Researcher: The target is a methyltransferase domain-containing protein from Cyanophyceae, possibly just one domain of it.

Target sequence: MKTRFPEDFDAECPWCGSQARHRLVWQFFKEDMNIFQGDKKLNILHIAPEGCFRNRIKKHYHENYITADLLAKNVDVKMDITDIQYADKSFDLIYCSHVLEHVVDDRKAISEFYRVLKPGAKAIILVPVAPNLEKTDEDFTVTDPQERLRRFGQEDHVRTYGKDVVQRLEEPGFRVRQIRPSDILSDEEISYTGILKGSGDIFECQR

Starting binder: MSFEEEFLELRKKLKEYAEENPDEIFKIPQKLLRDNKDKFKVFSYVLKNGKVPKEDEEYAKKVFEKIKKEIKKILKED

In silico complex, binder last:
Amino acid sequence: MKTRFPEDFDAECPWCGSQARHRLVWQFFKEDMNIFQGDKKLNILHIAPEGCFRNRIKKHYHENYITADLLAKNVDVKMDITDIQYADKSFDLIYCSHVLEHVVDDRKAISEFYRVLKPGAKAIILVPVAPNLEKTDEDFTVTDPQERLRRFGQEDHVRTYGKDVVQRLEEPGFRVRQIRPSDILSDEEISYTGILKGSGDIFECQR
Amino acid sequence: MSFEEEFLELRKKLKEYAEENPDEIFKIPQKLLRDNKDKFKVFSYVLKNGKVPKEDEEYAKKVFEKIKKEIKKILKED
């Protein structure tokens, strides 16, 4: 056998539980945005917080770092991102990874992100994008989890994003920069994340 | 206690540590990905299947003992 174990490699680290995208976004926050050394008074909204960042960001920003989720209880605020309970221009940064593909009215959510961001501030958004799909595939009449798994790849996804995702993000007025891993990291640094070539794009959405 | 059981117990400690110390924890996946993808796959296989195949047990134990030392350093355990 050319490989001691069959190729069934998952991007998730079997030790720490971090996914390749978490390791990539960590490098982006650290090296490109300098978020861990930033002004402690910046207001940060983190949607559906994944474990490996949350305590580090909390240590720096304290009460200015707000975690939110629709259903999870170990967050600061219960939140439906299609109707965010904060005033216009409240936040300096939003981080939202792998959430919008679950949200029926994702355009409303994107519009709410735009509304609550300060002018010049950014939403950092990640979603899985099918590279050969020109237009996003969505069908809200598909509610059965097994049909969603077959059509969208996961039991709780309501769409598969296509290349038009940038246009969706731009609709409320965002200027969007689609950042490839190679735009911010060397090949060696990318190999340390474990991110697969052609994946791991970060959508930087500036108000 | 089997190496698989010891791995799962030590992994649990590491995951808790990683939530507060991502700078320290990302060193493990970096080392495993740099050195040899098979080392990464050994532990992924255990998570998925519970046990490694019998023919791979000796190799997997050697991999575990080496990485265990690195993990205990991160956790500040002897």
């Amino acid at each position: 056998m050319k490989t001691r174990f069959p190729e069934d490699f998952d991007a998730e680290c079997p030790w720490c539980g971090s996914q390749a995208r978490h390791r990539l976004v960590w490098q982006f926050f650290k090296e490109d945005m300098n978020i861990f050394q930033g002004d402690k008074k910046l207001n940060i909204l983190h949607i559906a917080p994944e474990g490996c960042f949350r305590n580090r960001i909390k240590k720096h920003y304290h009460e200015n770092y707000i975690t939110a989720d629709l259903l999870a209880k170990n967050v600061d605020v219960k939140m439906d991102i299609t109707d965010i309970q904060y005033a216009d221009k409240s936040f300096d940064l939003i981080y939202c990874s792998h959430v919008l593909e679950h949200v029926v009215d994702d355009r409303k959510a994107i519009s709410e992100f735009y509304r609550v961001l300060k002018p010049g501030a950014k939403a950092i958004i990640l979603v899985p994008v099918a590279p050969n799909l020109e237009k996003t595939d969505e069908d809200f009449t598909v509610t059965d989890p097994q049909e969603r798994l077959r059509r969208f790849g996961q039991e709780d996804h309501v769409r598969t994003y296509g290349k038009d995702v940038v246009q969706r993000l731009e609709e409320p007025g965002f200027r969007v920069r689609q950042i490839r891993p190679s735009d911010i990291l060397s090949d060696e640094e990318i190999s340390y994340t474990g991110i697969l070539k052609g994946s791991g794009d970060i959508f930087e959405c500036q108000r | 206690m089997s190496f698989e059981e010891e791995f799962l117990e030590l992994r649990k400690k590491l995951k808790e540590y990683a939530e507060e110390n991502p700078d320290e924890i990302f060193k493990i996946p970096q080392k495993l990905l740099r050195d040899n993808k098979d080392k990464f796959k050994v532990f992924s296989y255990v998570l998925k299947n519970g046990k490694v195949p019998k023919e791979d047990e000796e190799y997997a134990k050697k991999v575990f003992e080496k990485i265990k030392k690195e993990i205990k350093k991160i956790l500040k355990e002897d």

Modeller: All structures and binding outcomes here are computed predictions, not measurements.

Researcher: What does V42T+V52I do to the binder?

Modeller: It is predicted to impair binding severely. Both valines, in helix 3 and the following loop, rest against target F5, and the mutant has no reliable placement. Added polarity at 42 or bulk at 52 may disturb that greasy contact.

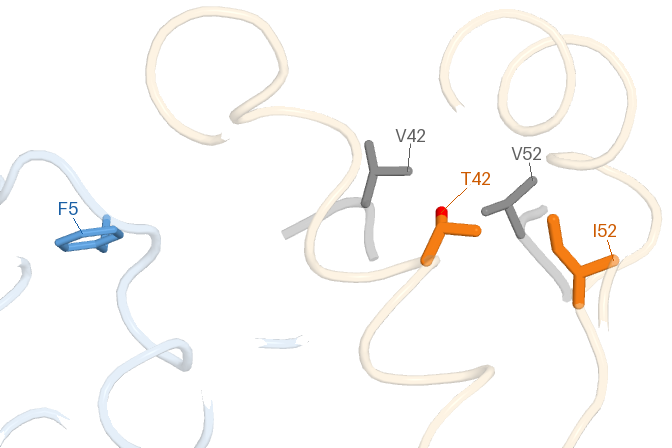
V42T+V52I near target F5, with old side chains gray, new ones orange and target residues blue. Throughout, dashed lines are the polar contacts of just the one model drawn; the text goes by what most predictions agree on, which may be fewer bonds.

Researcher: And L10Y+E19D+D38H+K41R?

Modeller: Computed binding goes down. In helix 1, Y10 only grazes target W15, where leucine sat snugly, and the shorter D19 loses a hydrogen bond to the backbone of target N55. In helix 3, H38 loses a faint contact with target T3, while R41 stays near target F5 but gives up lysine's salt bridge to target E7. Any of these losses could contribute.

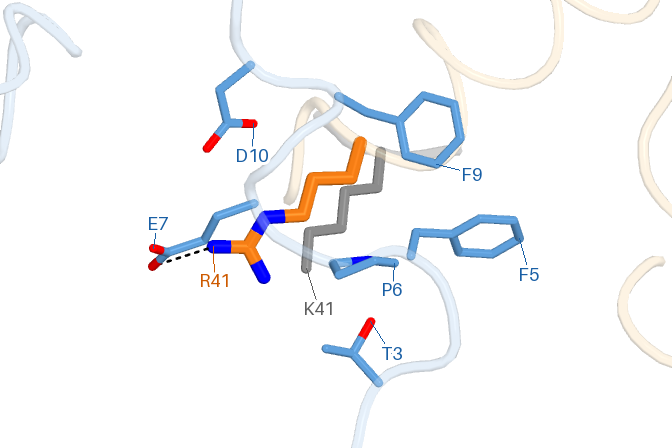
K41R with target F5, P6, E7 and nearby residues.

Researcher: What about L14N+E19V, both in helix 1?

Modeller: That is a poorer predicted binder. N14 keeps leucine's contact with target W15 and adds a hydrogen bond to its backbone. V19 touches target G51 and N55 but loses the hydrogen bond there, and binder P29 leaves target C13 and C16. The new bond may not repay putting a polar amide beside tryptophan.

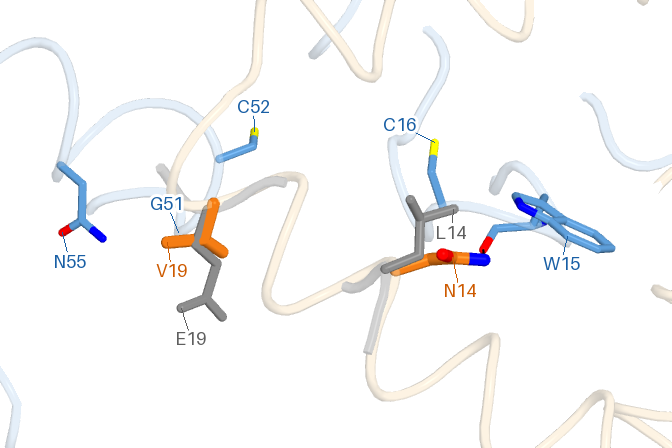
L14N+E19V with target W15, C16, G51, C52 and N55.

Researcher: How does F43H+L47P in helix 3 fare?

Modeller: The predicted effect is strongly negative, with no dependable complex. Both original residues cover target P14, and F43 also meets target W15. Histidine is less hydrophobic, and proline probably distorts the helix.

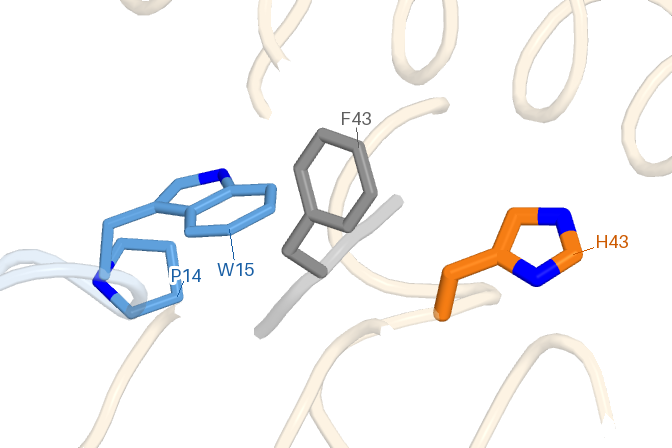
F43H, laid onto the template's pose, with target P14 and W15.

Researcher: And P22E+P29S+Y45F+I67H?

Modeller: It underperforms badly in silico and finds no settled position. In the template, helix 2's P22 meets target W26 and R56, and P29 meets target C13, C16 and R23. Y45 touches target F5 and P6, and helix 4's I67 touches target W15. Making several nonpolar contacts polar is a plausible cause.

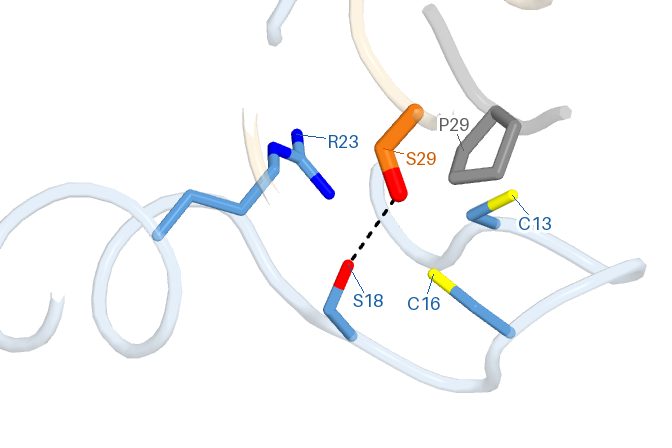
P29S with target C13, C16, S18 and R23.

Researcher: What happens with I25T+F43Y?

Modeller: Computed binding drops sharply, and the placement becomes uncertain. I25 in helix 2 lies against target C16, and F43 against target P14 and W15. Each mutation brings a hydroxyl to a largely nonpolar patch, where it may lack a partner.

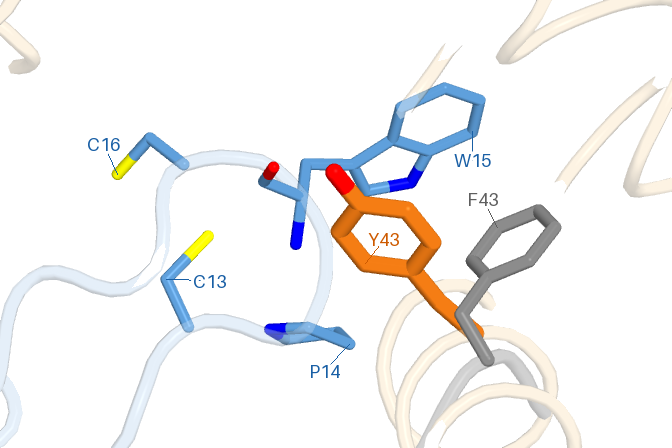
F43Y, laid onto the template's pose, with target C13, P14, W15 and C16.

Researcher: And F7I+P53I?

Modeller: A far poorer predicted binder, without a trustworthy pose. Helix 1 loses the aromatic ring touching target W15, and the loop loses the proline touching target F5. Isoleucine stays hydrophobic, so shape or loop rigidity may matter.

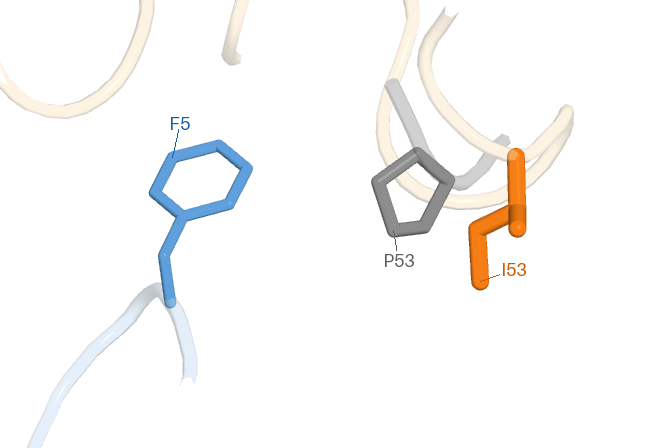
P53I, laid onto the template's pose, with target F5.

Researcher: What about F26I+R34F+L47F+I71L?

Modeller: The predicted effect is heavily negative, and no clear complex forms. In helix 2, F26 spans target S18, R23, W26 and C52, while R34 forms a salt bridge with target E188 and a hydrogen bond with target Y192. L47 meets target P14, and helix 4's I71 meets target W15. Isoleucine may underfill F26's site, but no mutation is isolated.

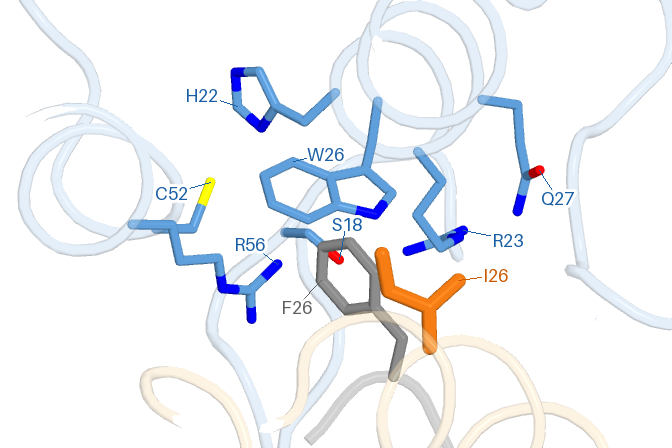
F26I with target S18, R23, W26, C52 and nearby residues.

Researcher: And L32A+R34N, both in helix 2?

Modeller: Computed binding falls steeply, leaving the docking unresolved. L32 only brushes target W15, though it may support the fold. Short, neutral asparagine probably cannot replace arginine's contacts with target E188 and Y192.

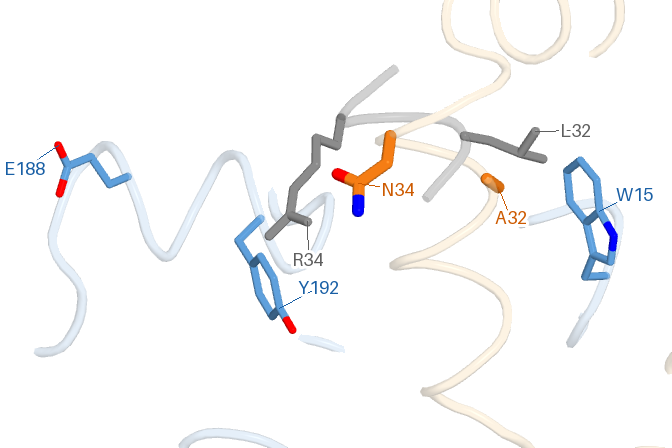
L32A+R34N with target W15, E188 and Y192.

Researcher: How about L14E+D23E+I25L+D38W?

Modeller: It is predicted to impair binding greatly, with no credible pose. L14E puts charge beside target W15, a likely cost. The others lengthen the side chain hydrogen-bonded to target W26, reshape the one against target C16, and add bulk near target T3.

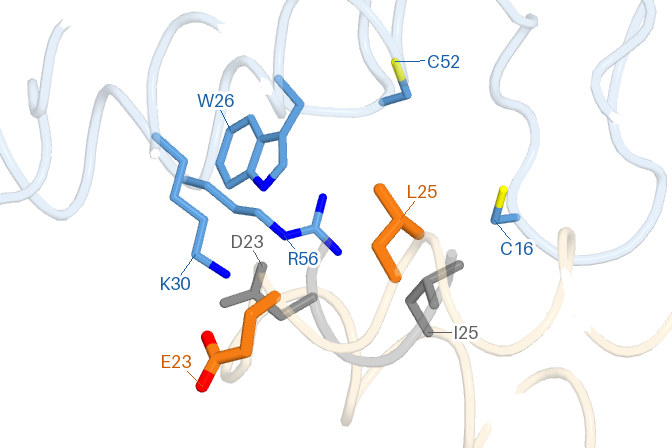
D23E+I25L with target C16, W26, K30, C52 and R56.

Researcher: And R11H+F40M+K48M+E55Q?

Modeller: This mutant underperforms by a wide margin in silico and cannot be placed reliably. Helix 1's R11 pairs with target E12 and bonds to the backbone of target P14. In helix 3, F40 covers target F9, C13 and P14, and K48 pairs with target D8. E55 merely skims target R4. Losing the positive charges or the ring could explain it.

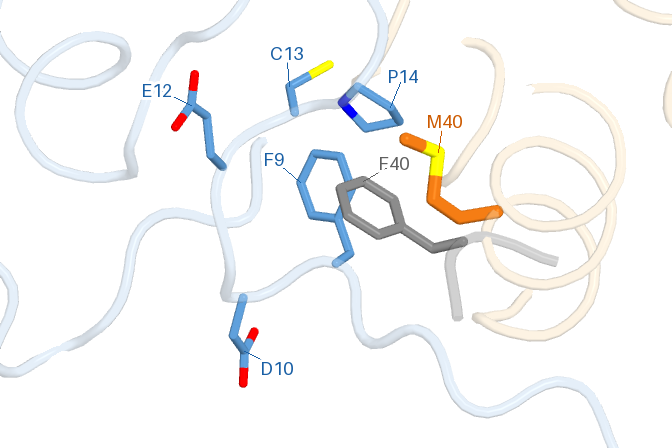
F40M with target F9, D10, E12, C13 and P14.

Researcher: What does E20D+Q30H+R34F+K37E do?

Modeller: It is predicted to improve binding and becomes the template. In helix 1, D20 turns glancing contacts into a hydrogen bond with target N55 and a salt bridge with target K59. Residue 30 moves from target Y192 to C13 and R23, which binder P29 leaves. F34 trades arginine's polar bonds for contact with target R23, T193 and G194. Helix 3's residue 37, previously free, now touches target F9 and pairs with target K197.

Better charge pairing and a reseated helix 2 may both help. R34F also appears in an earlier, much poorer predicted binder, so its companions seem to matter.

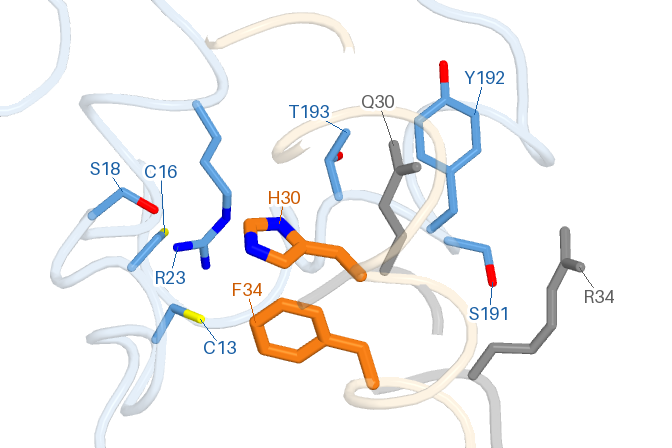
Q30H+R34F, with the old binder laid onto the new pose, near target C13, R23, Y192 and T193.

Researcher: From there, what about R11E+P22D+L33I+F40V?

Modeller: Computed binding goes far down, and the pose is no longer dependable. R11E reverses a charge beside target P14 and W15, and P22D puts charge against target W26, F53 and R56. L33, now touching target W15, changes shape, while valine probably cannot cover F40's stretch from target F9 to P14.

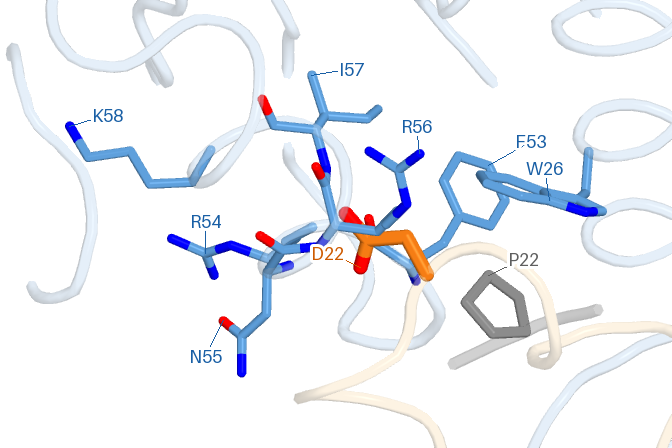
P22D, laid onto the template's pose, with target W26, F53, R56 and nearby residues.

Researcher: And F7I+H30M+F34N+I71F?

Modeller: The predicted effect is strongly negative, with no convincing complex. F7 and I71 both touch target W15, so swapping their shapes may spoil that fit. The mutant also removes the rings at 30 and 34 that lie against target R23.

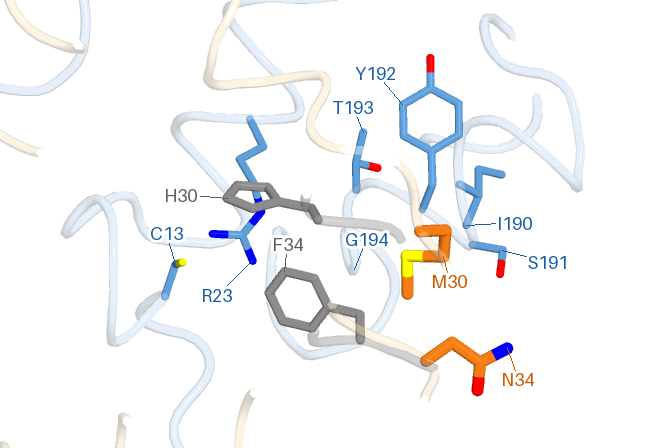
H30M+F34N, laid onto the template's pose, with target C13, R23, T193, G194 and nearby residues.

Researcher: What about Y17I+K76G, in helix 1 and the tail?

Modeller: It outperforms the template in silico and replaces it. Neither position holds a lasting target contact, before or after. Elsewhere, binder F7 and R11 gain contact with target P14, and L14 with target C16, while salt bridges to target K59 and E7 and a hydrogen bond from E19 to target N55 disappear. Helix 1 may settle differently, but the contacts do not clearly explain the gain.

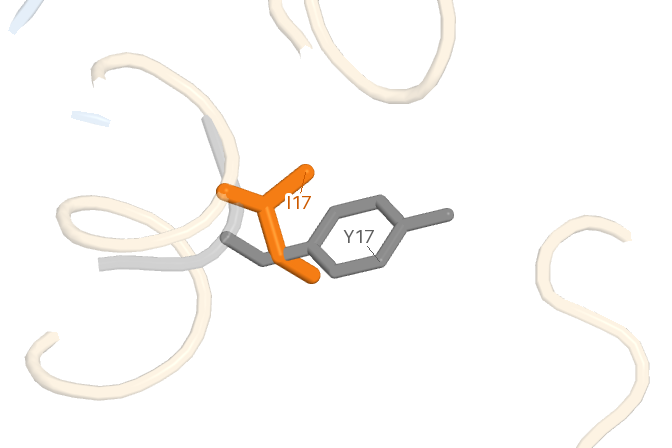
Y17I, with no target residue close enough to draw.

Researcher: And D20Y+L33E+Y45M+N49K?

Modeller: It is a much poorer predicted binder, with no reliable placement. D20Y replaces the hydrogen-bond partner of target N55, and L33E brings charge to target W15. These seem likelier causes than helix 3's positions 45 and 49, which make no consistent contact in this template.

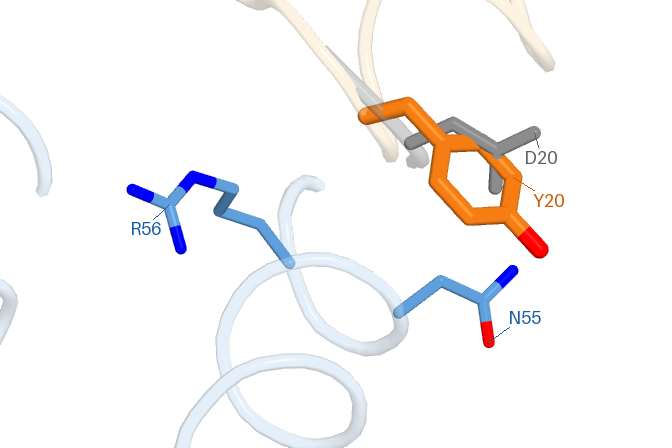
D20Y with target N55 and R56.

Researcher: How does D23Q+F26W in helix 2 fare?

Modeller: Computed binding goes down sharply. Q23 keeps the hydrogen bond to target W26 but loses the salt bridge with target K30. The binder's new tryptophan keeps phenylalanine's neighbours, reaches target C16, Q27 and T193, and hydrogen-bonds to target S18. Yet binder E19 loses its backbone bond to target N55, and P22 leaves target R56. The lost charge or a displacing larger ring may outweigh the extra contacts.

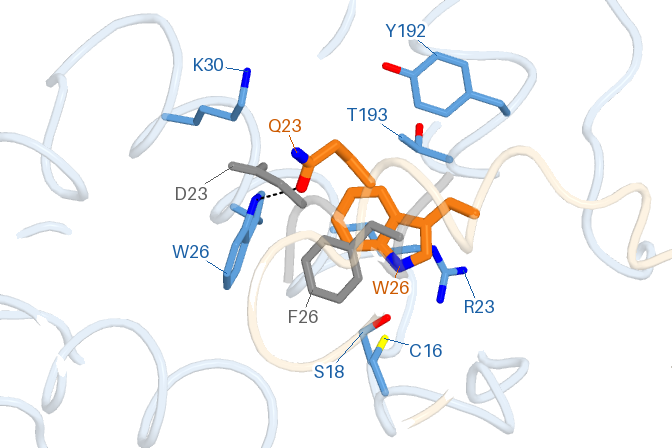
D23Q+F26W with target S18, R23, W26, K30 and nearby residues.

Researcher: And H30Q+V42L?

Modeller: The predicted effect is negative. Q30 keeps target R23, leaves C13, and reaches Y192 to G194, with a backbone hydrogen bond to Y192. L42 gains a contact with target F5 that valine lacks in this template. Histidine may suit the C13 site better, though the contacts alone do not settle it.

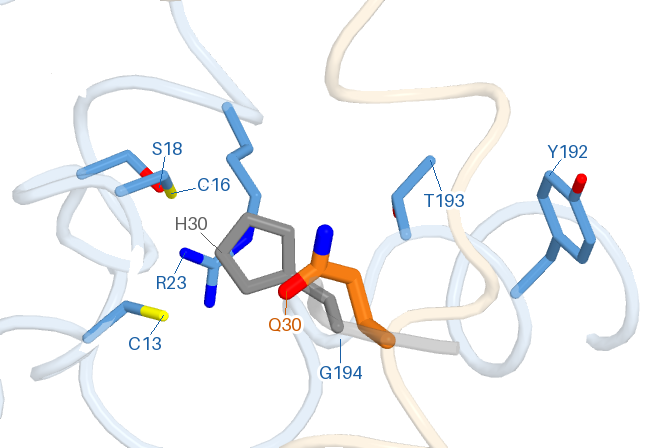
H30Q with target C13, R23, Y192, T193 and G194.

Researcher: Which design is best overall?

Modeller: The template carrying Y17I+E20D+Q30H+R34F+K37E+K76G, a far better predicted binder than the start, with a confidently modelled interface.

Final binder: MSFEEEFLELRKKLKEIAEDNPDEIFKIPHKLLFDNEDKFKVFSYVLKNGKVPKEDEEYAKKVFEKIKKEIKKILGED

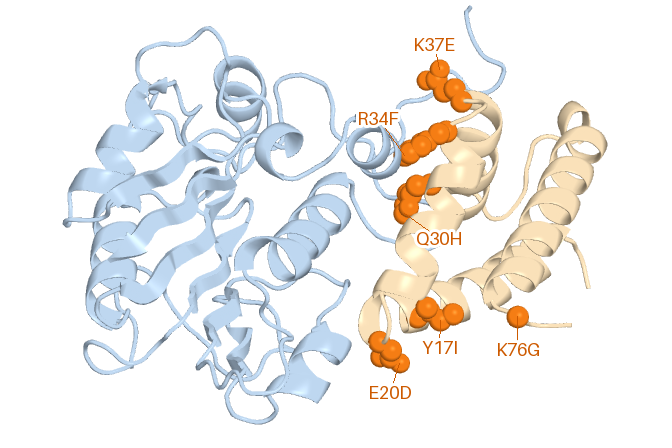
The final complex, with the target pale blue, the binder pale orange and side chains differing from the start as orange spheres.

Researcher: What does this target want from a binder?

Modeller: The predictions favor a hydrophobic cradle for target P14, W15 and C16. It uses binder aromatics F7, F40, F43 and F64, with aliphatic L10, L14, I25, L33, L47, I67 and I71. At its rim, binder R11 pairs with target E12 and bonds to the P14 backbone.

Around target R23 and W26, they favor compact P22, phenylalanine at 26 and histidine at 30. Short acids suit the edge, with binder D23 meeting target W26 and K30, and D20 meeting target N55 beside the backbone bonds of E19.

They disfavor charges or hydroxyls in the cradle, reshaped aromatics and proline within helix 3, and extra contacts alone do not ensure better predicted binding. Every mutant combines mutations, so these preferences for individual positions remain inferences.